# Designing a minibinder against an LprI domain protein

The surface covered by the binder is a stretch of loop near the target's C-terminus, together with the helices beside it. It offers exposed backbone, aromatic and aliphatic side chains, and several positive charges. The target is the lysozyme inhibitor LprI N-terminal domain-containing protein of Cupriavidus sp. USMAA2-4, possibly just one domain of it.

Target sequence: MVKVEDQSGRPGVKSKDFTETVEGIDADKNGIRDDIQVYIEETYKSLPQRAGMLQYTRAAENFMLRAKTLDELKEYWPAYAKSADCLKSLFGDGWVKEAGEIQAQMMNTPPRIEAYIETRRMSKNNIWRLYSGDKPCE

Starting binder, 76 residues: LFLIMPLSEILKLLKKSKDPSIRSFFAKIDIEEFKKALKDPEFRKIASESIEKEGYTAMFLKKGDDISVALFPNDQ

Modelled complex:
């Protein structure tokens, strides 16, 4: 029996949105691509972990993909930094792996990869303040 | 993905660069001088460009008065 869903050749293993836009399909306009939201809801059974991943994904889409200017990067950074601290509190040392799985799904098309290359380029030579509060999860 | 490295490890990386200009520029800079210099945007630009020649994109991070660096491999 041949598996129709051979995962060995599939970057962003659970991605289903290969539309041309950076934003993708977000039917309820919550800032999260619908396919990534489904992945999160199917993968994380703990309600706090699920909420933290949704928080992270929304902030990461803004900071890593949607920002078009350095000013927008600076506007989006505090939520992104806060969301990273939320993931650290929920997953401990495993948080990097969980964030990496989301990022792989976010950057699953050439336009999305190009958007990330540009936001990375714009972020250079600046200093970015890490989150310093004690309640990073929303 | 990224790695946050202590500034001392970043300085060691630059001092051992295969590029003799980078090695020469950082050779006499100690860790305390490096920390102070990173507050200057022109020095950060030189450091960032030097780190890029070592294969990474640098993102400078701050918590209080402490500066650290997140490194992203350029081949992603």
């Amino acid at each position: 029996m041949v598996k129709v869903e051979d995962q060995s050749g599939r970057p962003g293993v659970k991605s289903k949105d290969f539309t041309e836009t950076v934003e993708g399909i977000d039917a309820d306009k919550n800032g999260i691509r619908d396919d990534i939201q489904v992945y999160i809801e199917e993968t994380y059974k703990s309600l706090p972990q699920r909420a933290g991943m949704l928080q992270y994904t929304r902030a990461a889409e803004n900071f890593m993909l949607r920002a078009k200017t350095l000013d927008e990067l600076k506007e989006y950074w505090p939520a992104y930094a806060k969301s990273a601290d939320c993931l650290k509190s929920l997953f401990g040392d495993g948080w990097v792996k969980e964030a990496g799985e989301i990022q792989a799904q976010m950057m699953n098309t050439p336009p999305r990869i190009e958007a990330y290359i540009e936001t990375r380029r714009m972020s250079k030579n600046n200093i970015w303040r890490l989150y310093s509060g004690d309640k990073p999860c929303e | 993905l990224f790695l946050i490295m202590p500034l001392s490890e970043i300085l060691k990386l630059l001092k051992k660069s295969k590029d003799p200009s980078i090695r020469s520029f950082f050779a006499k800079i100690d860790i305390e001088e490096f920390k102070k210099a990173l507050k200057d945007p022109e020095f950060r630009k030189i450091a960032s460009e030097s780190i890029e020649k070592e294969g990474y994109t640098a993102m400078f991070l701050k918590k209080g008065d402490d500066i650290s660096v997140a490194l992203f491999p350029n081949d992603q």

All structures and binding effects here are predicted by computation, and none is measured in a laboratory.

The binder's second strand runs along the target's loop, pairing with the backbone of Trp128 and Leu130, while its fourth helix lies against the target's Lys124 and Asn125. Each mutant is built on, and compared with, the working design, meaning the best one so far.

## M59Q

What happens if binder Met59, on the second strand, becomes glutamine? The substitution is expected to reduce affinity. Methionine rests against the target's Phe63, Trp77 and Trp128, whereas glutamine keeps only Trp128. The two are similar in length, but a polar amide probably suits this aromatic cluster less well than a greasy thioether.

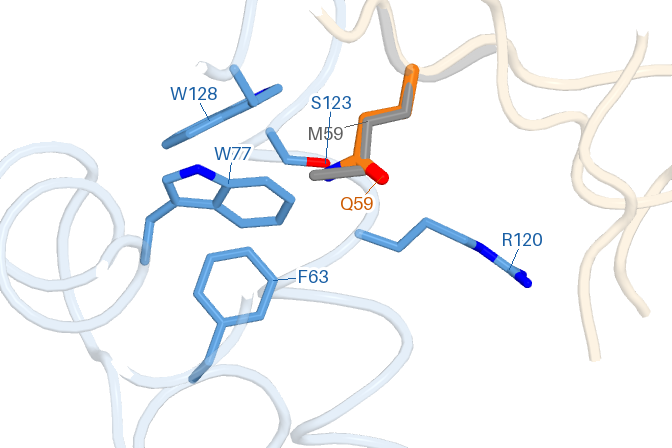
M59Q near target Phe63, Trp77 and Trp128, with the old side chain gray, the new one orange and target residues blue. In every panel, a dashed line is a polar contact in that particular model; the discussion ignores those that don't recur across predictions.

## R44Y

Can tyrosine stand in for Arg44 in the binder's fourth helix? A large reduction in affinity is expected. Arginine hydrogen-bonds to the backbone of target Asn125 and leans on Ile127. The mutant cannot be placed reliably, so its contacts are unknown, but a rigid ring may be unable to copy arginine's flexible reach.

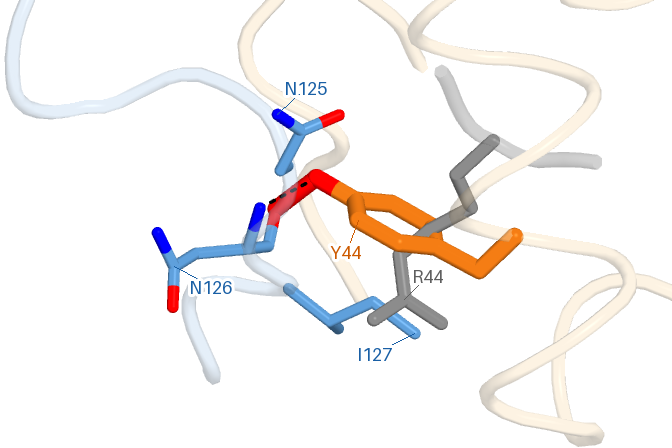
R44Y beside target Asn125, Asn126 and Ile127.

## M59I

How does isoleucine fare at binder position 59? It is expected to reduce affinity. It keeps target Trp128 and meets Ser123 and Lys124, but like glutamine it loses Phe63 and Trp77. Being hydrophobic is apparently not enough without methionine's length and shape.

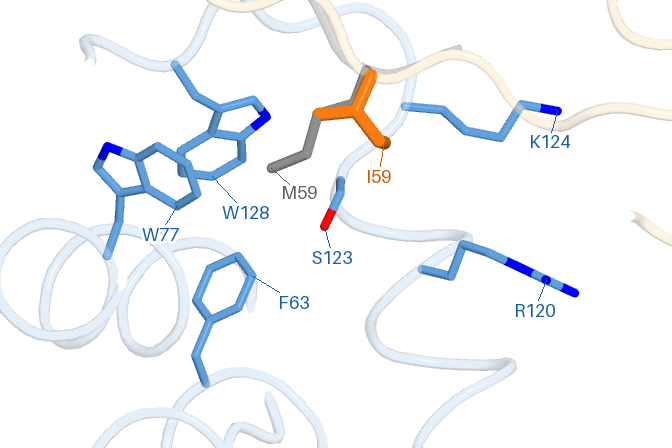
M59I among target Phe63, Trp77, Ser123, Lys124 and Trp128.

## L61A

What if Leu61, on the binder's second strand, shrinks to alanine? Predicted affinity falls sharply. Leucine sits against the target's Trp77 and Leu130, and without it the model finds no convincing arrangement. A lone methyl group probably leaves too much of that hydrophobic surface uncovered.

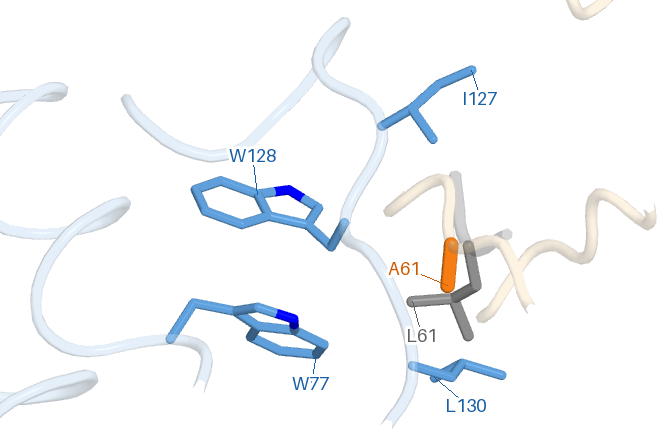
L61A with target Trp77, Trp128 and Leu130.

## F2Y + E52L + I67V

What comes of changing the binder's N-terminal loop, fourth helix and third strand together? The mutant is expected to reduce affinity, and its placement is uncertain. Beforehand, Phe2 contacts target Trp95, Glu52 forms a salt bridge with Lys124, and Ile67 grazes Ile127. Leucine cannot make that salt bridge, a plausible cost, though the three effects cannot be separated.

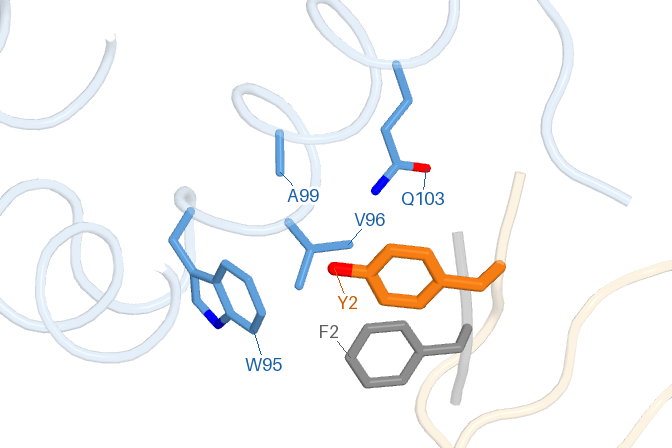
F2Y near target Trp95, Val96, Ala99 and Gln103.

## K63V

Does valine suit binder position 63, on the second strand? It is expected to reduce affinity greatly. Lys63 lies against target Leu130, presumably through the hydrocarbon part of its long side chain. The mutant has no dependable model, so a loss of reach is only a possible explanation.

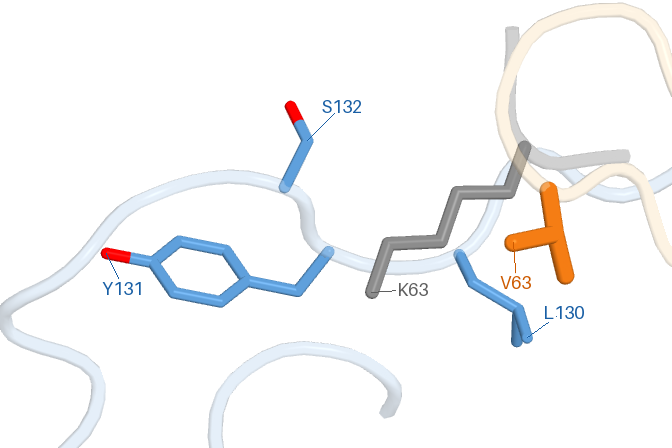
K63V beside target Leu130, Tyr131 and Ser132.

## L61E

What does glutamate do in place of binder Leu61? A steep drop in affinity is expected, and the complex cannot be modelled with confidence. Where leucine meets target Trp77 and Leu130, a carboxylate would probably give up water without finding a compensating charge.

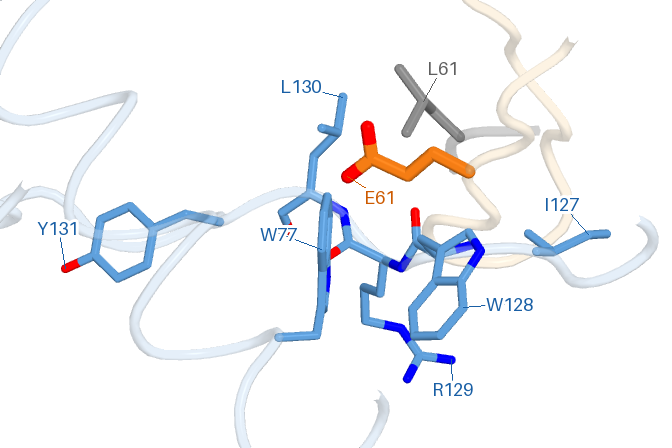
L61E laid onto the earlier design's pose, near target Trp77, Trp128 and Leu130.

## A58P

Is there room for proline at position 58 of the binder's second strand? This substitution is expected to enhance affinity, and it joins the working design. Both residues only brush target Lys124, but the neighbors shift. Binder Ser48 gains a hydrogen bond to the Lys124 backbone and Glu52 settles against that lysine, while Leu1 loses its backbone hydrogen bond to target Gln103. Proline restricts the backbone and may hold this region in a favorable shape.

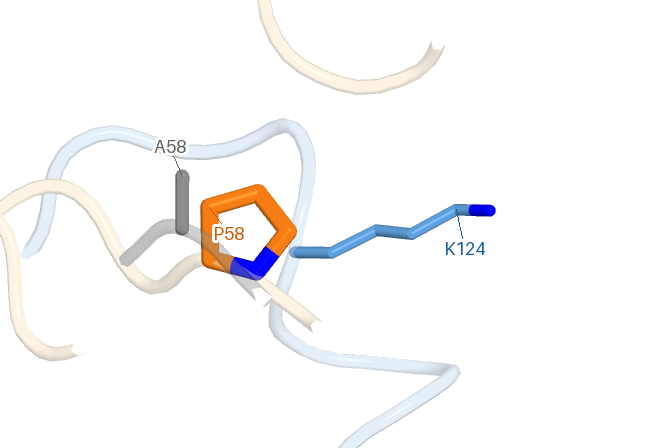
A58P next to target Lys124.

## K39L + K62Q + D75N

What follows when three charged binder residues become neutral? The combination is expected to enhance affinity, and all three substitutions are carried forward. Gln62 preserves the lysine's contact with target Ile127 and its backbone hydrogen bonds to Trp128 and Leu130, without putting a positive charge beside Arg129. Leu39, in the third helix, gains a faint touch on Ile127, and loop position 75 makes no lasting contact either way. Relief of repulsion is an attractive explanation, but no mutant isolates it.

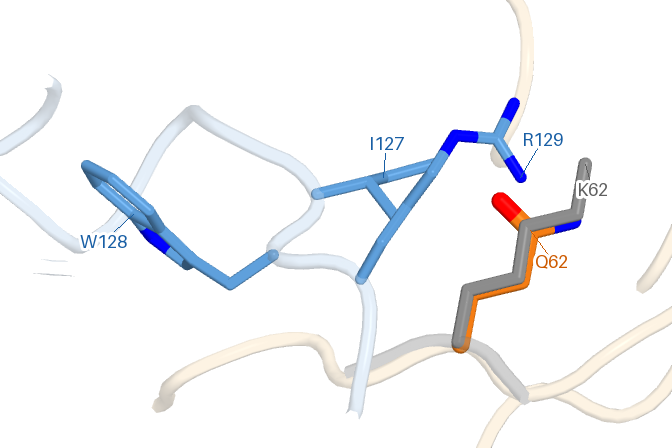
K62Q alongside target Ile127, Trp128 and Arg129.

## S48T + L61M + K63N

How do substitutions in the binder's fourth helix and second strand combine? Here they are expected to reduce affinity substantially. Thr48 presses on target Lys124 and Asn125 and keeps serine's hydrogen bond to Asn125, but lacks the one to the Lys124 backbone. Met61 and Asn63 both still meet Leu130. These modest contact changes do not explain so large an effect.

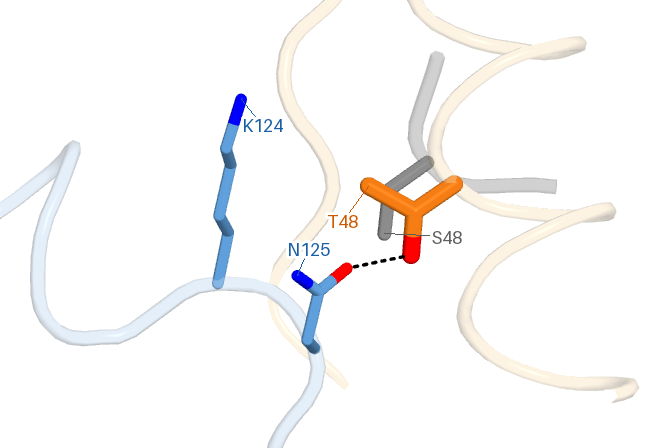
S48T beside target Lys124 and Asn125.

## P6S + E52D + Q62E

What if binder Gln62 turns acidic, while Glu52 shortens and Pro6 becomes serine? Together they are expected to reduce affinity. Glu62 keeps the backbone pairing and adds packing and a salt bridge with target Arg129. Asp52 retains the salt bridge to Lys124 but no longer lies against it, and position 6, on the first strand, stays off the target. An added salt bridge does not guarantee a better design, although its own contribution is unknown here.

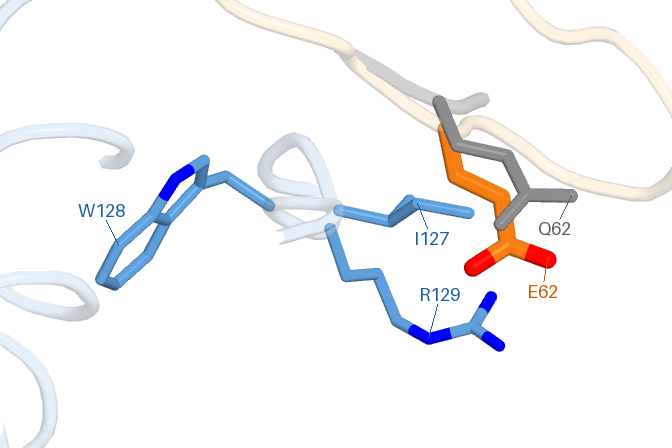
Q62E with target Ile127, Trp128 and Arg129.

## L38Q + M59I + F72W

Where does isoleucine at position 59 lead when two other substitutions accompany it? Expected affinity is far lower, with no trustworthy placement of the binder. In the working design, Leu38 skims target Ile127, Met59 meets the aromatic cluster, and Phe72, on the third strand, rests on Arg120. M59I is unfavorable alone and probably contributes, while the shares of the polar glutamine and bulkier tryptophan are unresolved.

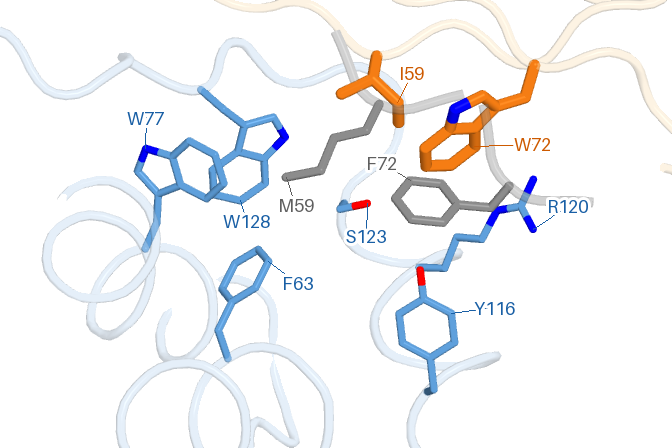
M59I and F72W near target Phe63, Trp77, Tyr116, Arg120 and Trp128.

## R44N + L61M + I67Q

Can the binder take asparagine, methionine and glutamine at these positions? The mutant is expected to reduce affinity severely. Asn44 still touches target Asn125 but loses arginine's hydrogen bond to its backbone and the contact with Ile127. Met61 stays on Leu130, and Gln67 drifts off Ile127.

Elsewhere, binder Ser48 loses its hydrogen bonds and Gln62 leaves Ile127, while Phe2 meets target Gln103 and Lys63 forms a salt bridge with Asp85. The grip on the loop seems to loosen, though no single substitution can be blamed.

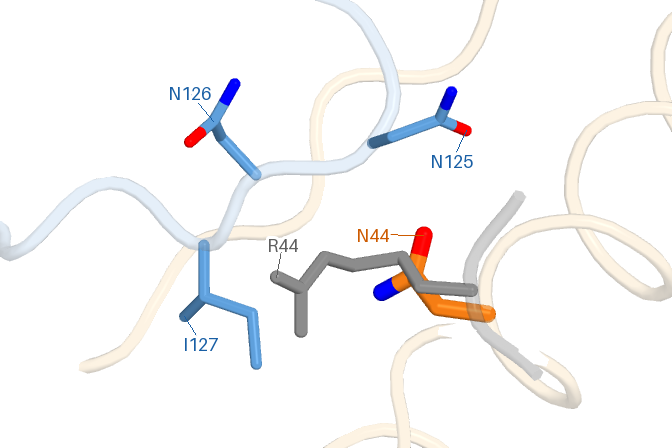
R44N beside target Asn125, Asn126 and Ile127.

## R44S + K45L + L61F

What about two substitutions in the binder's fourth helix and a ring at position 61? A major loss of affinity is expected, and the binding arrangement is unresolved. Serine is probably too short to follow Arg44 to target Asn125 and Ile127, and phenylalanine may fit against Leu130 less well than leucine. Lys45 has only a glancing contact with Asn125 to lose.

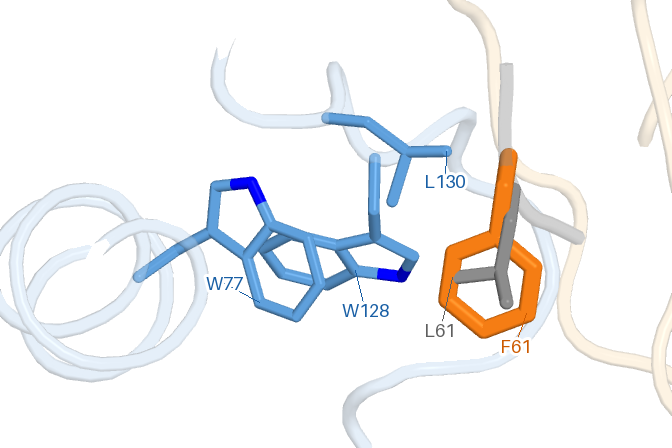
L61F near target Trp77, Trp128 and Leu130.

## Q62P

Does proline suit position 62 of the binder's second strand? It is expected to reduce affinity drastically. Gln62 pairs with the backbone of target Trp128 and Leu130, and proline has no amide hydrogen to donate. The mutant yields no reliable complex, but broken strand pairing is the likely cause. Position 58, which accepts proline, makes no such bonds.

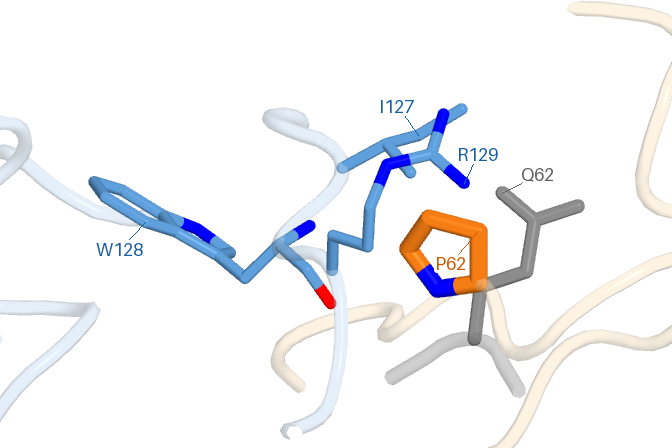
Q62P alongside target Ile127, Trp128 and Arg129.

## S48A

What happens when binder Ser48 loses its hydroxyl? Affinity is expected to stay about the same, and serine remains in the working design. Alanine gives up the hydrogen bonds to the target's Lys124 backbone and Asn125, and only just reaches either residue. Those bonds may be worth little more than bonds to water, or alanine's preference for helices may compensate. Their gain is therefore a doubtful explanation for the effect of A58P.

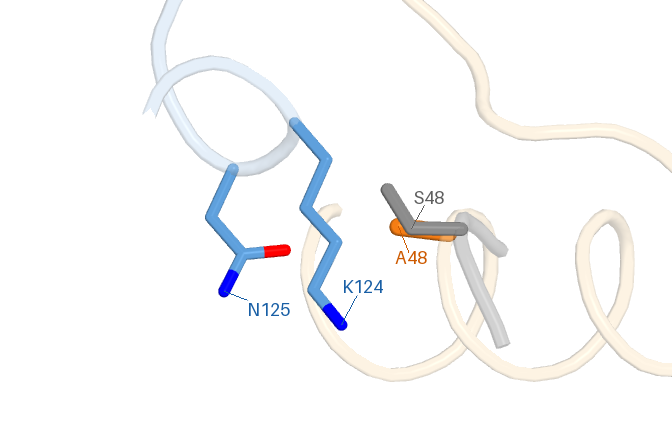
S48A beside target Lys124 and Asn125.

## L38I

Does it matter which leucine isomer occupies position 38 in the binder's third helix? Isoleucine is expected to enhance affinity, and it enters the working design. Either side chain makes only marginal contact with target Ile127, so the contacts do not explain the gain. Packing within the binder is one possibility.

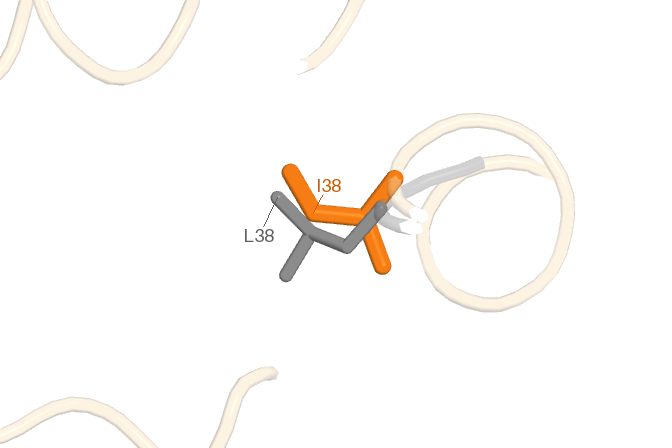
L38I, with no target residue close enough to be drawn.

## T57D + F60L + L61I

How does the binder's second strand respond to three substitutions at once? The set is expected to reduce affinity. Asp57 turns threonine's packing on target Arg120 into a salt bridge, and binder Pro58 gains a backbone hydrogen bond to that arginine. Leu60 keeps phenylalanine's contact with Ile127 and backbone bond to Trp128, and Ile61 stays on Leu130. Poorer hydrophobic fit may outweigh the polar gains, but the contacts do not show it.

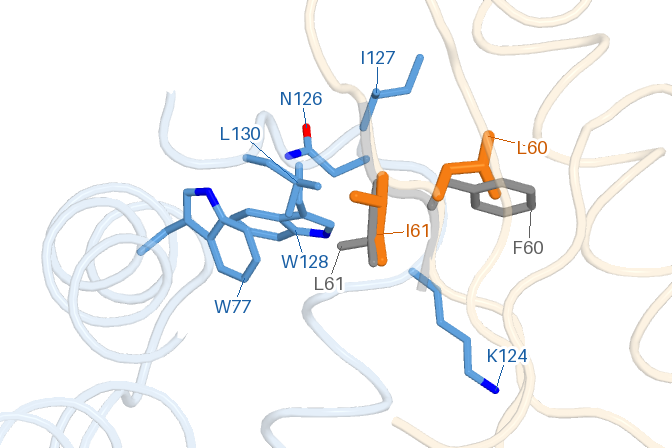
F60L and L61I near target Trp77, Ile127, Trp128 and Leu130.

## L39I + L61A + I67A

What results from reshaping one hydrophobic binder side chain and trimming two others? Affinity is expected to be much reduced. Positions 39 and 67 lose their light contacts with target Ile127, while Ala61 still touches Leu130, with much less surface to offer. L61A is strongly unfavorable on its own, making it the likeliest contributor. The working design stands.

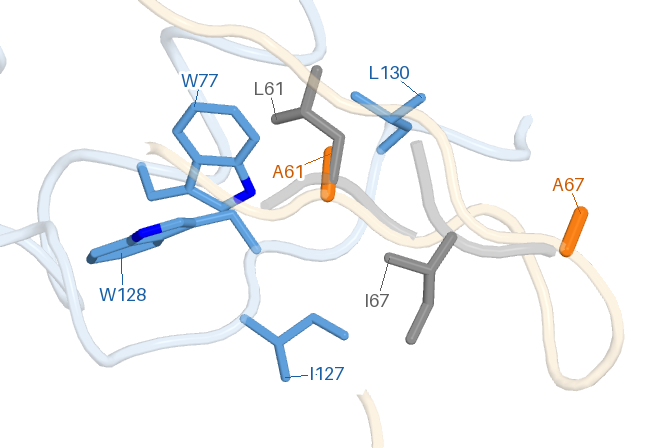
L61A and I67A near target Trp77, Ile127, Trp128 and Leu130.

## What this target wants from a binder

The best design overall carries L38I + K39L + A58P + K62Q + D75N. It is expected to enhance affinity greatly over the starting binder, and its interface is modelled with confidence.

Final sequence: LFLIMPLSEILKLLKKSKDPSIRSFFAKIDIEEFKKAILDPEFRKIASESIEKEGYTPMFLQKGDDISVALFPNNQ

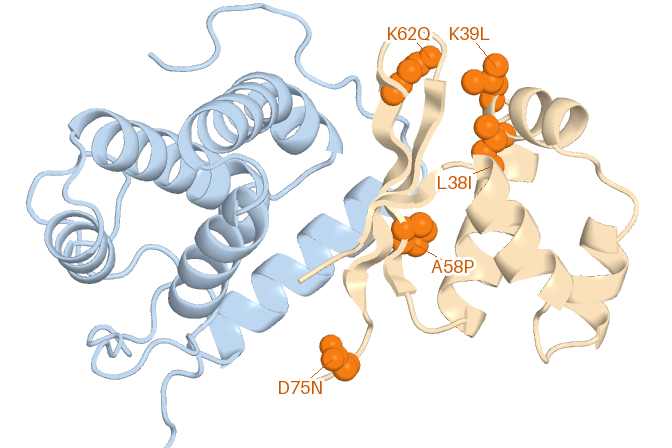
The whole final complex, with the target pale blue, the binder pale orange and side chains that differ from the start as orange spheres.

The predictions favor a binder strand whose positions 60 and 62 pair with the backbone of target Trp128 and Leu130, with Phe60 resting on Ile127. Along that strand they prefer proline at 58, a flexible methionine at 59 for the aromatic cluster, and leucine at 61 and a long lysine at 63 for Leu130. Neutral glutamine at 62 suits the neighborhood of Arg129, though it is tested only alongside other substitutions.

From the binder's helices, they favor Arg44 reaching the target's Asn125 backbone and Ile127, and isoleucine at 38. Glu52 against Lys124 has weaker support, and position 48 accepts serine or alanine.

The predictions argue against proline at 62, polar or branched replacements for Met59, small or charged residues at 61, valine at 63 and tyrosine at 44. They also caution against judging a design by its new salt bridges, since every mutant seen to gain one has lower predicted affinity overall.